# Editing an antibody Fv against bacterial phosphoribosyl-ATP pyrophosphohydrolase

Target sequence: MTSDEFAKNFYLEKLAFLKSCFQAQPEQPSAVNVRIKEMALTAHQTEKLKEVIDILLDDVFYTILLGLDGESPIGNTQQVYKIYDQDDNLISNCGELEASAYEYFHEGKYEKESH

Starting Fv, numbered sequentially along each chain: VH: EVQLVESGGGLIQPGGSLRLSCAASGLDVDFNGMSWVRQAPGKGLEWVSVIIYGILIAYADSVKGRFTISRDNSKNTLYLQMNSLRAEDTAVYYCARTKLGALSWGQGTLVTVSS VL: DIQMTQSPSSLSASVGDRVTITCQASQDIDDELNWYQQKPGKAPKLLIYDASSLQTGVPSRFSGSGSGTDFTFTISSLQPEDIATYYCQQGYDTPYTFGQGTRLEIK

Backbone model:
């Protein structure tokens, strides 16, 4: 697994989280989905909330990937992590994970390649 | 590019039923706000209905109980089921992507309700 | 429901003129006011969103201003291709209501 594939999987997970917040009829609704429905928001407020959550998820996922690349601390600890896939391929090669994460979370790489 | 293509319009007698379709490309109908707006011949614009993700559906008072907005995510298609049609429902019906209340329009489909 | 009052209902002007159309909301809608152009036989086209933001690809002679209840749409120098009906619309809350429209003609 390459750094690009790893970063892409985190972006796909972010999209799944965002979708789960706003599902119409989930079999097992998340606590977030329940709380959003309880707010009884207007159409405009619902769209604004989705934008807020989208930005929050981008920030969280990107920041965590920077931490795994060693570019920032995770909590109070900053270090280099060596991350391998099940076939012993190094995913976290110096600076590559940060570069790949930036492409997906800030440059729209997934949307450009999907359309 | 984003495209919205409406279909299913035609001539129908009062009391009849008709289902309009809006095939979308370049966007996901389940991840965007989607609206129906109508325009009677020679008249202004009237918003009909909106679906916002899986959270909120709203209708104009003039169509509540008679019209149902829905979507099929597997076909990326928005629907408007129109029941108990009346002469005053005669209009061009537009599908639109709704973003914070702003509308991006398809080309419309004509519904004529006449004896 | 939020009512939108648009004026004038029709307007005749010469090429090169500055054209102004106004829209008043029945309650405070912040900046959630949109402007559309509709040519005969065509779908409406979004020109201005959030009162003053120009939609991509729209000529800079089109502009909007205002907040709260009073909004203005301006064409700085009218062109022949600007013959259309113009609508304001509030995007603040459902039902998303429209002004009555302003039919613009060239003298």
């Amino acid at each position: 697994m390459t750094s690009d594939e790893f970063a892409k999987n985190f972006y796909l997970e972010k999209l799944a989280f965002l979708k789960s917040c706003f599902q119409a009829q989930p079999e097992q609704p998340s606590a977030v989905n329940v709380r959003i429905k309880e707010m009884a928001l207007t159409a405009h407020q619902t769209e604004k909330l989705k934008e807020v959550i989208d930005i929050l998820l981008d920030d969280v996922f990107y920041t965590i990937l920077l931490g795994l690349d060693g570019e920032s601390p995770i909590g109070n600890t900053q270090q280099v992590y060596k991350i391998y896939d099940q076939d012993d391929n190094l995913i976290s090669n110096c600076g590559e994970l940060e570069a790949s994460a930036y492409e997906y979370f800030h440059e729209g790489k997934y949307e450009k390649e999907s359309h | 590019e984003v495209q919205l293509v409406e279909s299913g319009g035609g001539l129908i007698q009062p009391g009849g039923s008709l289902r309009l379709s809006c095939a979308a490309s370049g966007l996901d109908v389940d991840f965007n706000g989607m609206s129906w707006v109508r325009q009677a011949p020679g008249k202004g614009l009237e918003w009909v209905s909106v679906i916002i993700y899986g959270i909120l559906i709203a209708y104009a008072d003039s169509v509540k109980g008679r019209f149902t907005i829905s979507r099929d995510n597997s076909k990326n298609t928005l629907y408007l089921q129109m029941n108990s049609l009346r002469a005053e429902d005669t209009a061009v019906y537009y599908c639109a992507r709704t973003k914070l209340g702003a509308l991006s329009w398809g080309q419309g489909t004509l519904v004529t309700v006449s004896s | 429901d939020i009512q939108m009052t648009q004026s004038p209902s029709s307007l005749s002007a010469s090429v090169g003129d500055r054209v102004t159309i106004t829209c008043q909301a029945s309650q405070d809608i912040d900046d959630e006011l949109n402007w559309y152009q509709q040519k005969p036989g065509k779908a409406p086209k979004l020109l201005i969103y959030d009162a003053s933001s120009l939609q991509t690809g729209v000529p800079s002679r089109f502009s909007g201003s205002g907040s709260g209840t009073d909004f203005t749409f301006t064409i700085s120098s009218l062109q022949p291709e600007d013959i259309a009906t113009y609508y304001c619309q509030q995007g603040y809350d459902t039902p998303y209501t429209f002004g009555q429209g302003t039919r613009l003609e060239i003298k």

All structures here, and all gains, losses and ties in binding, were computed rather than measured.

## Trial 1: heavy-chain F31->Y/I52->V

Heavy-chain F31->Y/I52->V left a much weaker predicted binder than the starting design, which served as the first template. In that design, F31 in CDR-H1 rested against target K19, while I52 in CDR-H2 lay along target A43, T46 and E47 on a helix.

The edits added a hydroxyl to one side chain and removed a carbon from the other. The variant could not be placed reliably on the target, so there were no new contacts to compare and neither edit could be singled out. Both were dropped.

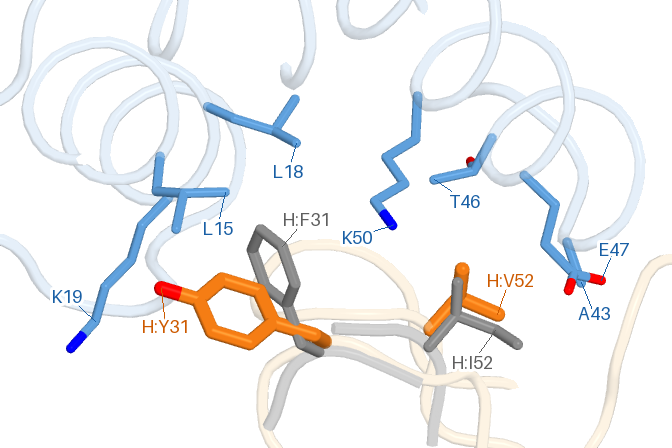
Heavy-chain F31->Y/I52->V near target L18, K19, A43, T46 and E47, with old side chains in gray, new ones in orange and target residues in blue. Throughout, dashed lines are the polar contacts of just the one model drawn; only those that persist from model to model count as bonds in the text.

## Trial 2: heavy-chain Y53->H/T98->A

The heavy-chain Y53->H/T98->A variant was predicted to bind less tightly than the template. Y53 in CDR-H2 had spanned target F22, T46, E47 and K50, whereas T98 in CDR-H3 only grazed target E47.

No dependable pose emerged for the variant. A smaller, more polar histidine may have covered target F22 and the neighboring side chains less well, but the loss of threonine could also have mattered. The template was unchanged.

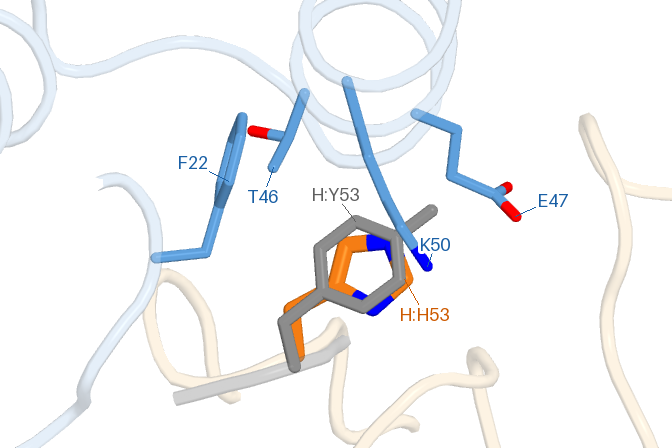
Heavy-chain Y53->H with target F22, T46, E47 and K50.

## Trial 3: light-chain E32->N

With light-chain E32->N, the Fv was expected to bind the target more strongly. E32 in CDR-L1 had leaned on target H44 and hydrogen-bonded to it, while the shorter asparagine only brushed that histidine.

Since direct contact decreased, the contacts did not explain the gain. Removing a negative charge may have helped near a helix that carries the acidic target residues E47 and E51. This variant became the template.

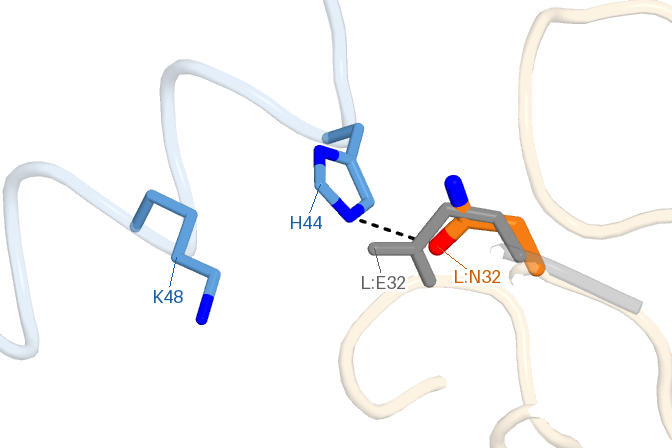
Light-chain E32->N beside target H44 and K48.

## Trial 4: heavy-chain I52->R/I55->D

Heavy-chain I52->R/I55->D was evaluated next, and its predicted binding was far stronger than the template's. In CDR-H2, I52 had contacted target A43, T46 and E47, and I55 had nestled among target F22, I36, K37 and T46. Afterwards, R52 retained only target A43, and D55 made just a glancing contact with target A24.

The pose had shifted. Heavy-chain Y53 left target T46 and E47, settled against target L18 and K19, and formed a hydrogen bond to the K19 backbone. Heavy-chain F31 gave up its contact with target K19.

Charged side chains are costly to bury, so replacing both isoleucines may have steered the loop toward an arrangement that seated Y53 better. The benefit seemed to lie in that rearrangement, although neither edit could be credited alone. Both were carried into the new template.

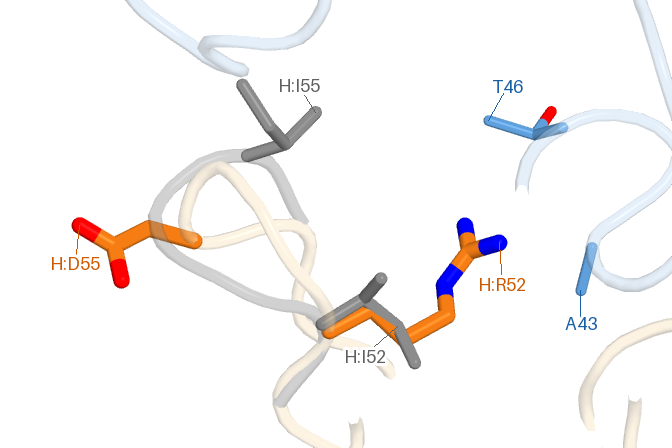
Heavy-chain I52->R/I55->D with target A43 and T46, the old binder laid onto the new pose.

## Trial 5: heavy-chain Y53->F

The computed verdict on heavy-chain Y53->F was that binding held about steady. Phenylalanine kept the tyrosine's contacts with target L18, K19, F22 and K50 but, lacking a hydroxyl, lost the hydrogen bond to the K19 backbone. Nearby, heavy-chain F31 lost contact with target L18 and K50, where it had sat in the template.

The tie suggested that the ring mattered more than the hydrogen bond. Leucine, phenylalanine and the hydrocarbon stems of lysines offer a nonpolar surface that suits either residue. The template kept Y53.

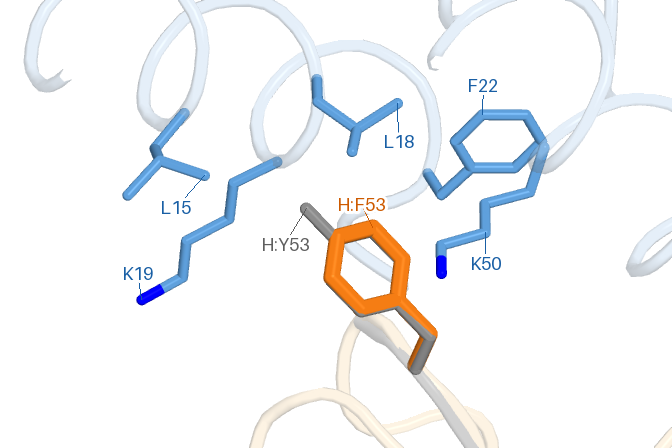
Heavy-chain Y53->F among target L15, L18, K19, F22 and K50.

## Trial 6: heavy-chain R52->Q

For heavy-chain R52->Q, the predicted call was essentially no change in binding. Arginine had rested on target A43, and glutamine made only faint contact with target A43 and E47.

A positive charge therefore appeared unnecessary here, despite the nearby target glutamate. Both residues are flexible and end in polar groups that are comfortable in water, which may have been all the position needed. R52 stayed in the template.

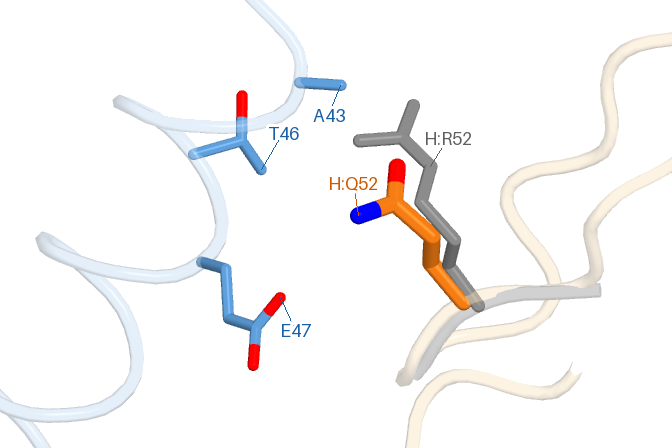
Heavy-chain R52->Q next to target A43, T46 and E47.

## Trial 7: heavy-chain R52->Y

Heavy-chain R52->Y left the Fv a much weaker binder by prediction. Tyrosine contacted target A43 as arginine had, while heavy-chain F31 came away from target L18 and K50.

The same F31 contacts had vanished without penalty in trial 5, so they hardly accounted for the drop. One inference was that a broad, rigid ring fitted beside this target helix less easily than arginine or glutamine. The edit was discarded.

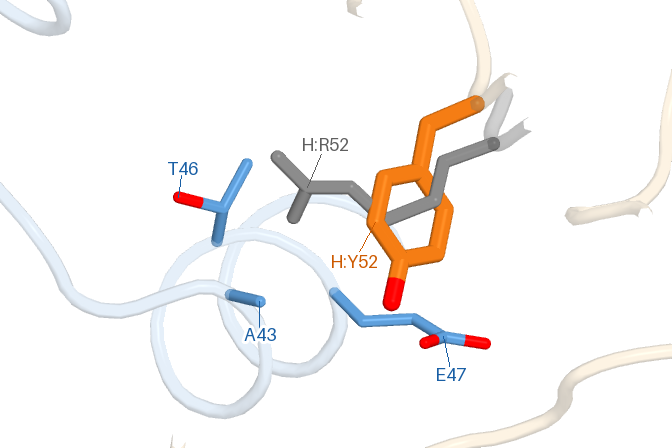
Heavy-chain R52->Y next to target A43, T46 and E47.

## Trial 8: light-chain N32->Q/D93->F

The light-chain N32->Q/D93->F variant was modelled as binding far less tightly than the template. In the template's shifted pose, N32 lay against target H44 and hydrogen-bonded to it. D93 in CDR-L3 contacted target T42 and hydrogen-bonded to the backbone of target A43, where a loop enters the helix.

The variant's position on the target was uncertain. Glutamine's extra length could have misplaced the amide, and phenylalanine has no side-chain group able to replace aspartate's hydrogen bond. Either could have been responsible, and neither edit was kept.

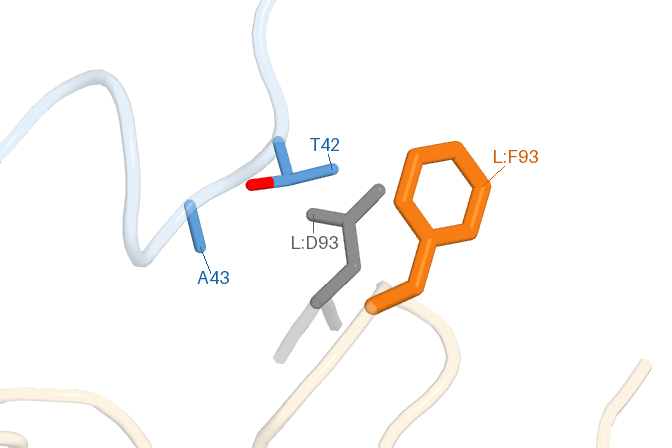
Light-chain D93->F at target T42 and A43.

## Trial 9: heavy-chain F31->Y/Y53->W

Once edited by heavy-chain F31->Y/Y53->W, the Fv was expected to bind much less strongly. F31 had lain against target L18 and K50, but Y31 only skimmed target L15 and Y110. W53 still reached target L18, K19 and K50, yet lost both target F22 and the hydrogen bond to the K19 backbone.

Trial 5 had tolerated the loss of that bond and of the F31 contacts, which made the separation from target F22 the more suggestive difference. The larger indole may have fitted poorly, although Y31 could have contributed. The template stood.

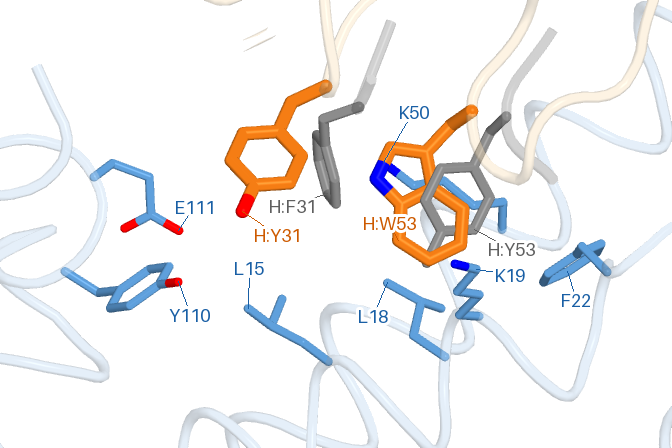
Heavy-chain F31->Y/Y53->W with target L15, L18, K19, F22, K50 and Y110.

## Trial 10: heavy-chain G54->K/L100->H

On evaluation, heavy-chain G54->K/L100->H bound far more weakly than the template in the model. G54 in CDR-H2 had shared a backbone-to-backbone hydrogen bond with target A24. L100 in CDR-H3 had sat against target H44, E47 and K48, with its backbone hydrogen-bonded to E47.

No trustworthy complex was obtained. Glycine allows tight turns and close approaches that lysine may have prevented, and histidine may have matched the nonpolar parts of those target side chains less well than leucine. The two effects could not be separated, and both edits were dropped.

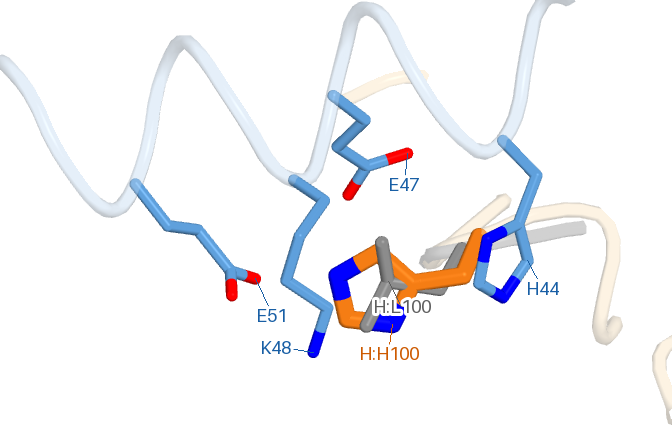
Heavy-chain L100->H near target H44, E47, K48 and E51, the variant laid onto the template's pose.

## Trial 11: light-chain Q55->H/D93->N

The verdict on light-chain Q55->H/D93->N was that predicted binding worsened. Position 55 in CDR-L2 had no consistent contact with the target before or after. N93 preserved aspartate's contact with target T42 and its hydrogen bond to the target A43 backbone.

The contacts thus offered no explanation. A negative charge is often favorable at the start of a helix, so neutralizing D93 may have cost something, but an indirect effect of H55 remained possible. The template was retained.

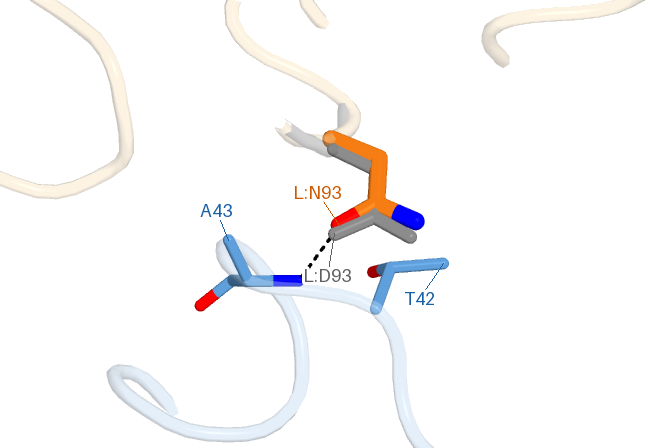
Light-chain D93->N at target T42 and A43.

## Trial 12: heavy-chain L100->P/light-chain D93->N

For heavy-chain L100->P/light-chain D93->N, the predicted call was greatly reduced binding. The edits altered the leucine lying on target H44, E47 and K48 and the aspartate at target T42 and A43, and the variant found no convincing pose.

Proline lacks a backbone NH and restricts loop shape, so it may have disrupted the backbone hydrogen bond to target E47 along with leucine's packing. N93 had been compatible with a defined pose in trial 11, which cast suspicion on proline without isolating it. Neither edit went forward.

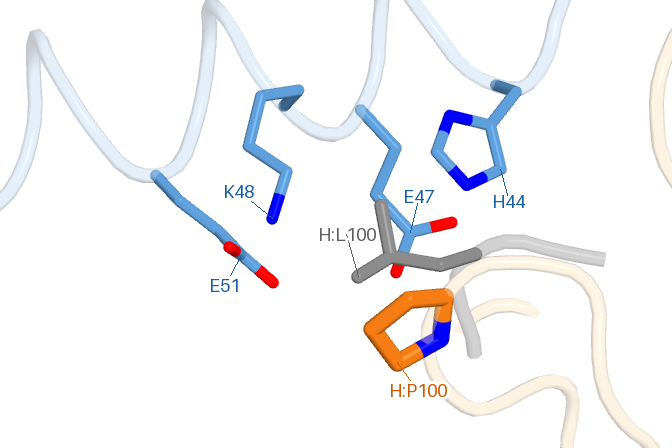
Heavy-chain L100->P near target H44, E47, K48 and E51, the variant laid onto the template's pose.

## Trial 13: heavy-chain L56->K

Heavy-chain L56->K left a binder that was computed to be much weaker. L56 in CDR-H2 had contacted target T42 and A43 in the starting design, but in the template it rested on target A24. With lysine there, the Fv could not be positioned with any certainty.

This single edit showed that a modest contact could be a sensitive one. The nonpolar alanine probably suited leucine better than a charged side chain, and repulsion from target K37 may have added to the cost. L56 was kept.

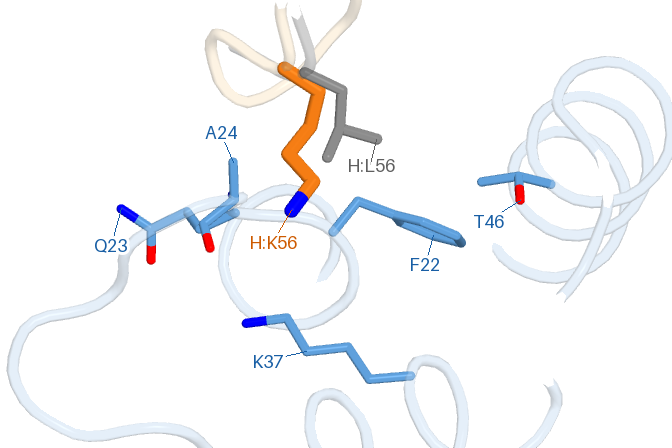
Heavy-chain L56->K near target F22, Q23, A24, K37 and T46, the variant laid onto the template's pose.

## Trial 14: heavy-chain Y53->G/light-chain T94->L

The heavy-chain Y53->G/light-chain T94->L variant was predicted to hold the target far less tightly than the template. Glycine removed the ring that had sat among target L18, K19, F22 and K50, while leucine enlarged a CDR-L3 residue that had only lightly touched target A43.

The resulting pose was too uncertain to interpret. Losing the ring was the likelier cause, in keeping with the other variants at heavy-chain 53, but the light-chain edit was never tested alone. The template did not change.

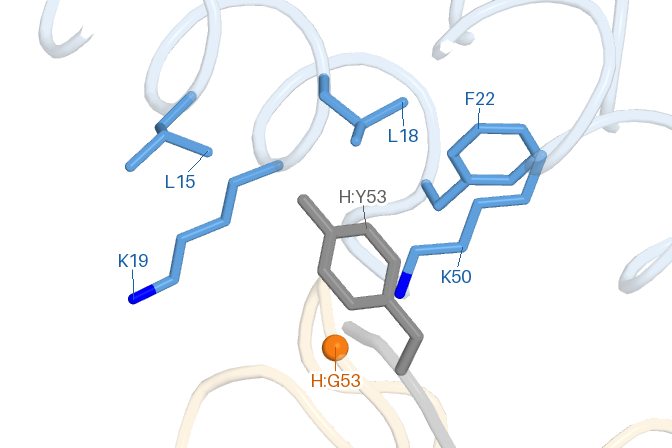
Heavy-chain Y53->G among target L15, L18, K19, F22 and K50.

## Trial 15: light-chain D93->S

With light-chain D93->S, the Fv was expected to bind much less strongly. Aspartate had contacted target T42 and the backbone of target A43, whereas the serine variant had no well-supported placement.

This result isolated position 93. Serine can form hydrogen bonds, but it is shorter and uncharged, and may have been unable to secure the start of the target helix. That reading also fitted the poorer predictions for the variants containing phenylalanine or asparagine here. D93 was retained.

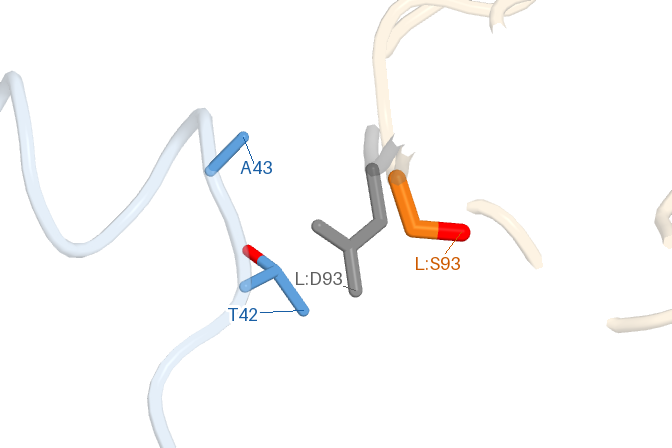
Light-chain D93->S at target T42 and A43, the variant laid onto the template's pose.

## The final design

The best design was the template from trial 4, carrying light-chain E32->N and heavy-chain I52->R/I55->D. It was predicted to bind far better than the starting Fv, with moderate confidence in the modelled interface.

Final sequence: VH: EVQLVESGGGLIQPGGSLRLSCAASGLDVDFNGMSWVRQAPGKGLEWVSVIRYGDLIAYADSVKGRFTISRDNSKNTLYLQMNSLRAEDTAVYYCARTKLGALSWGQGTLVTVSS VL: DIQMTQSPSSLSASVGDRVTITCQASQDIDDNLNWYQQKPGKAPKLLIYDASSLQTGVPSRFSGSGSGTDFTFTISSLQPEDIATYYCQQGYDTPYTFGQGTRLEIK

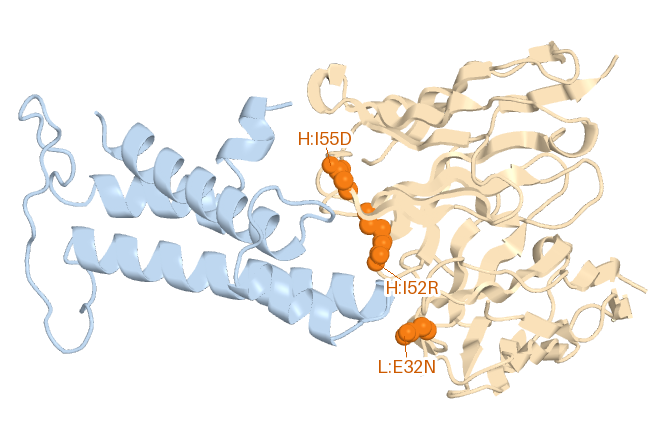
The whole final complex, with the target in pale blue, the binder in pale orange and side chains that differ from the start as orange spheres.

## What this target wants from a binder

At target L18, K19, F22 and K50, the predictions favored a six-membered aromatic ring at heavy-chain 53, with tyrosine and phenylalanine about equal. Heavy-chain F31 flanked that patch. Variants with histidine, tryptophan or glycine at 53, or tyrosine at 31, fared worse, though each carried a second edit.

The rest of CDR-H2 did best with a flexible polar residue, arginine or glutamine, at heavy-chain 52, alongside D55. At target A24, it used the backbone of heavy-chain G54 and the nonpolar side chain of L56.

On the helix bearing target H44, E47 and K48, the favored design kept heavy-chain L100 for packing and a backbone hydrogen bond, with a short neutral amide at light-chain 32 facing H44. At the entry to that helix, light-chain Y92 hydrogen-bonded through its backbone to target T42 and H44, and light-chain D93 engaged the target A43 backbone.

The clearest changes to avoid, each predicted to be very costly on its own, were heavy-chain R52->Y, heavy-chain L56->K and light-chain D93->S. Paired edits also argued, less directly, against replacing heavy-chain G54 or L100.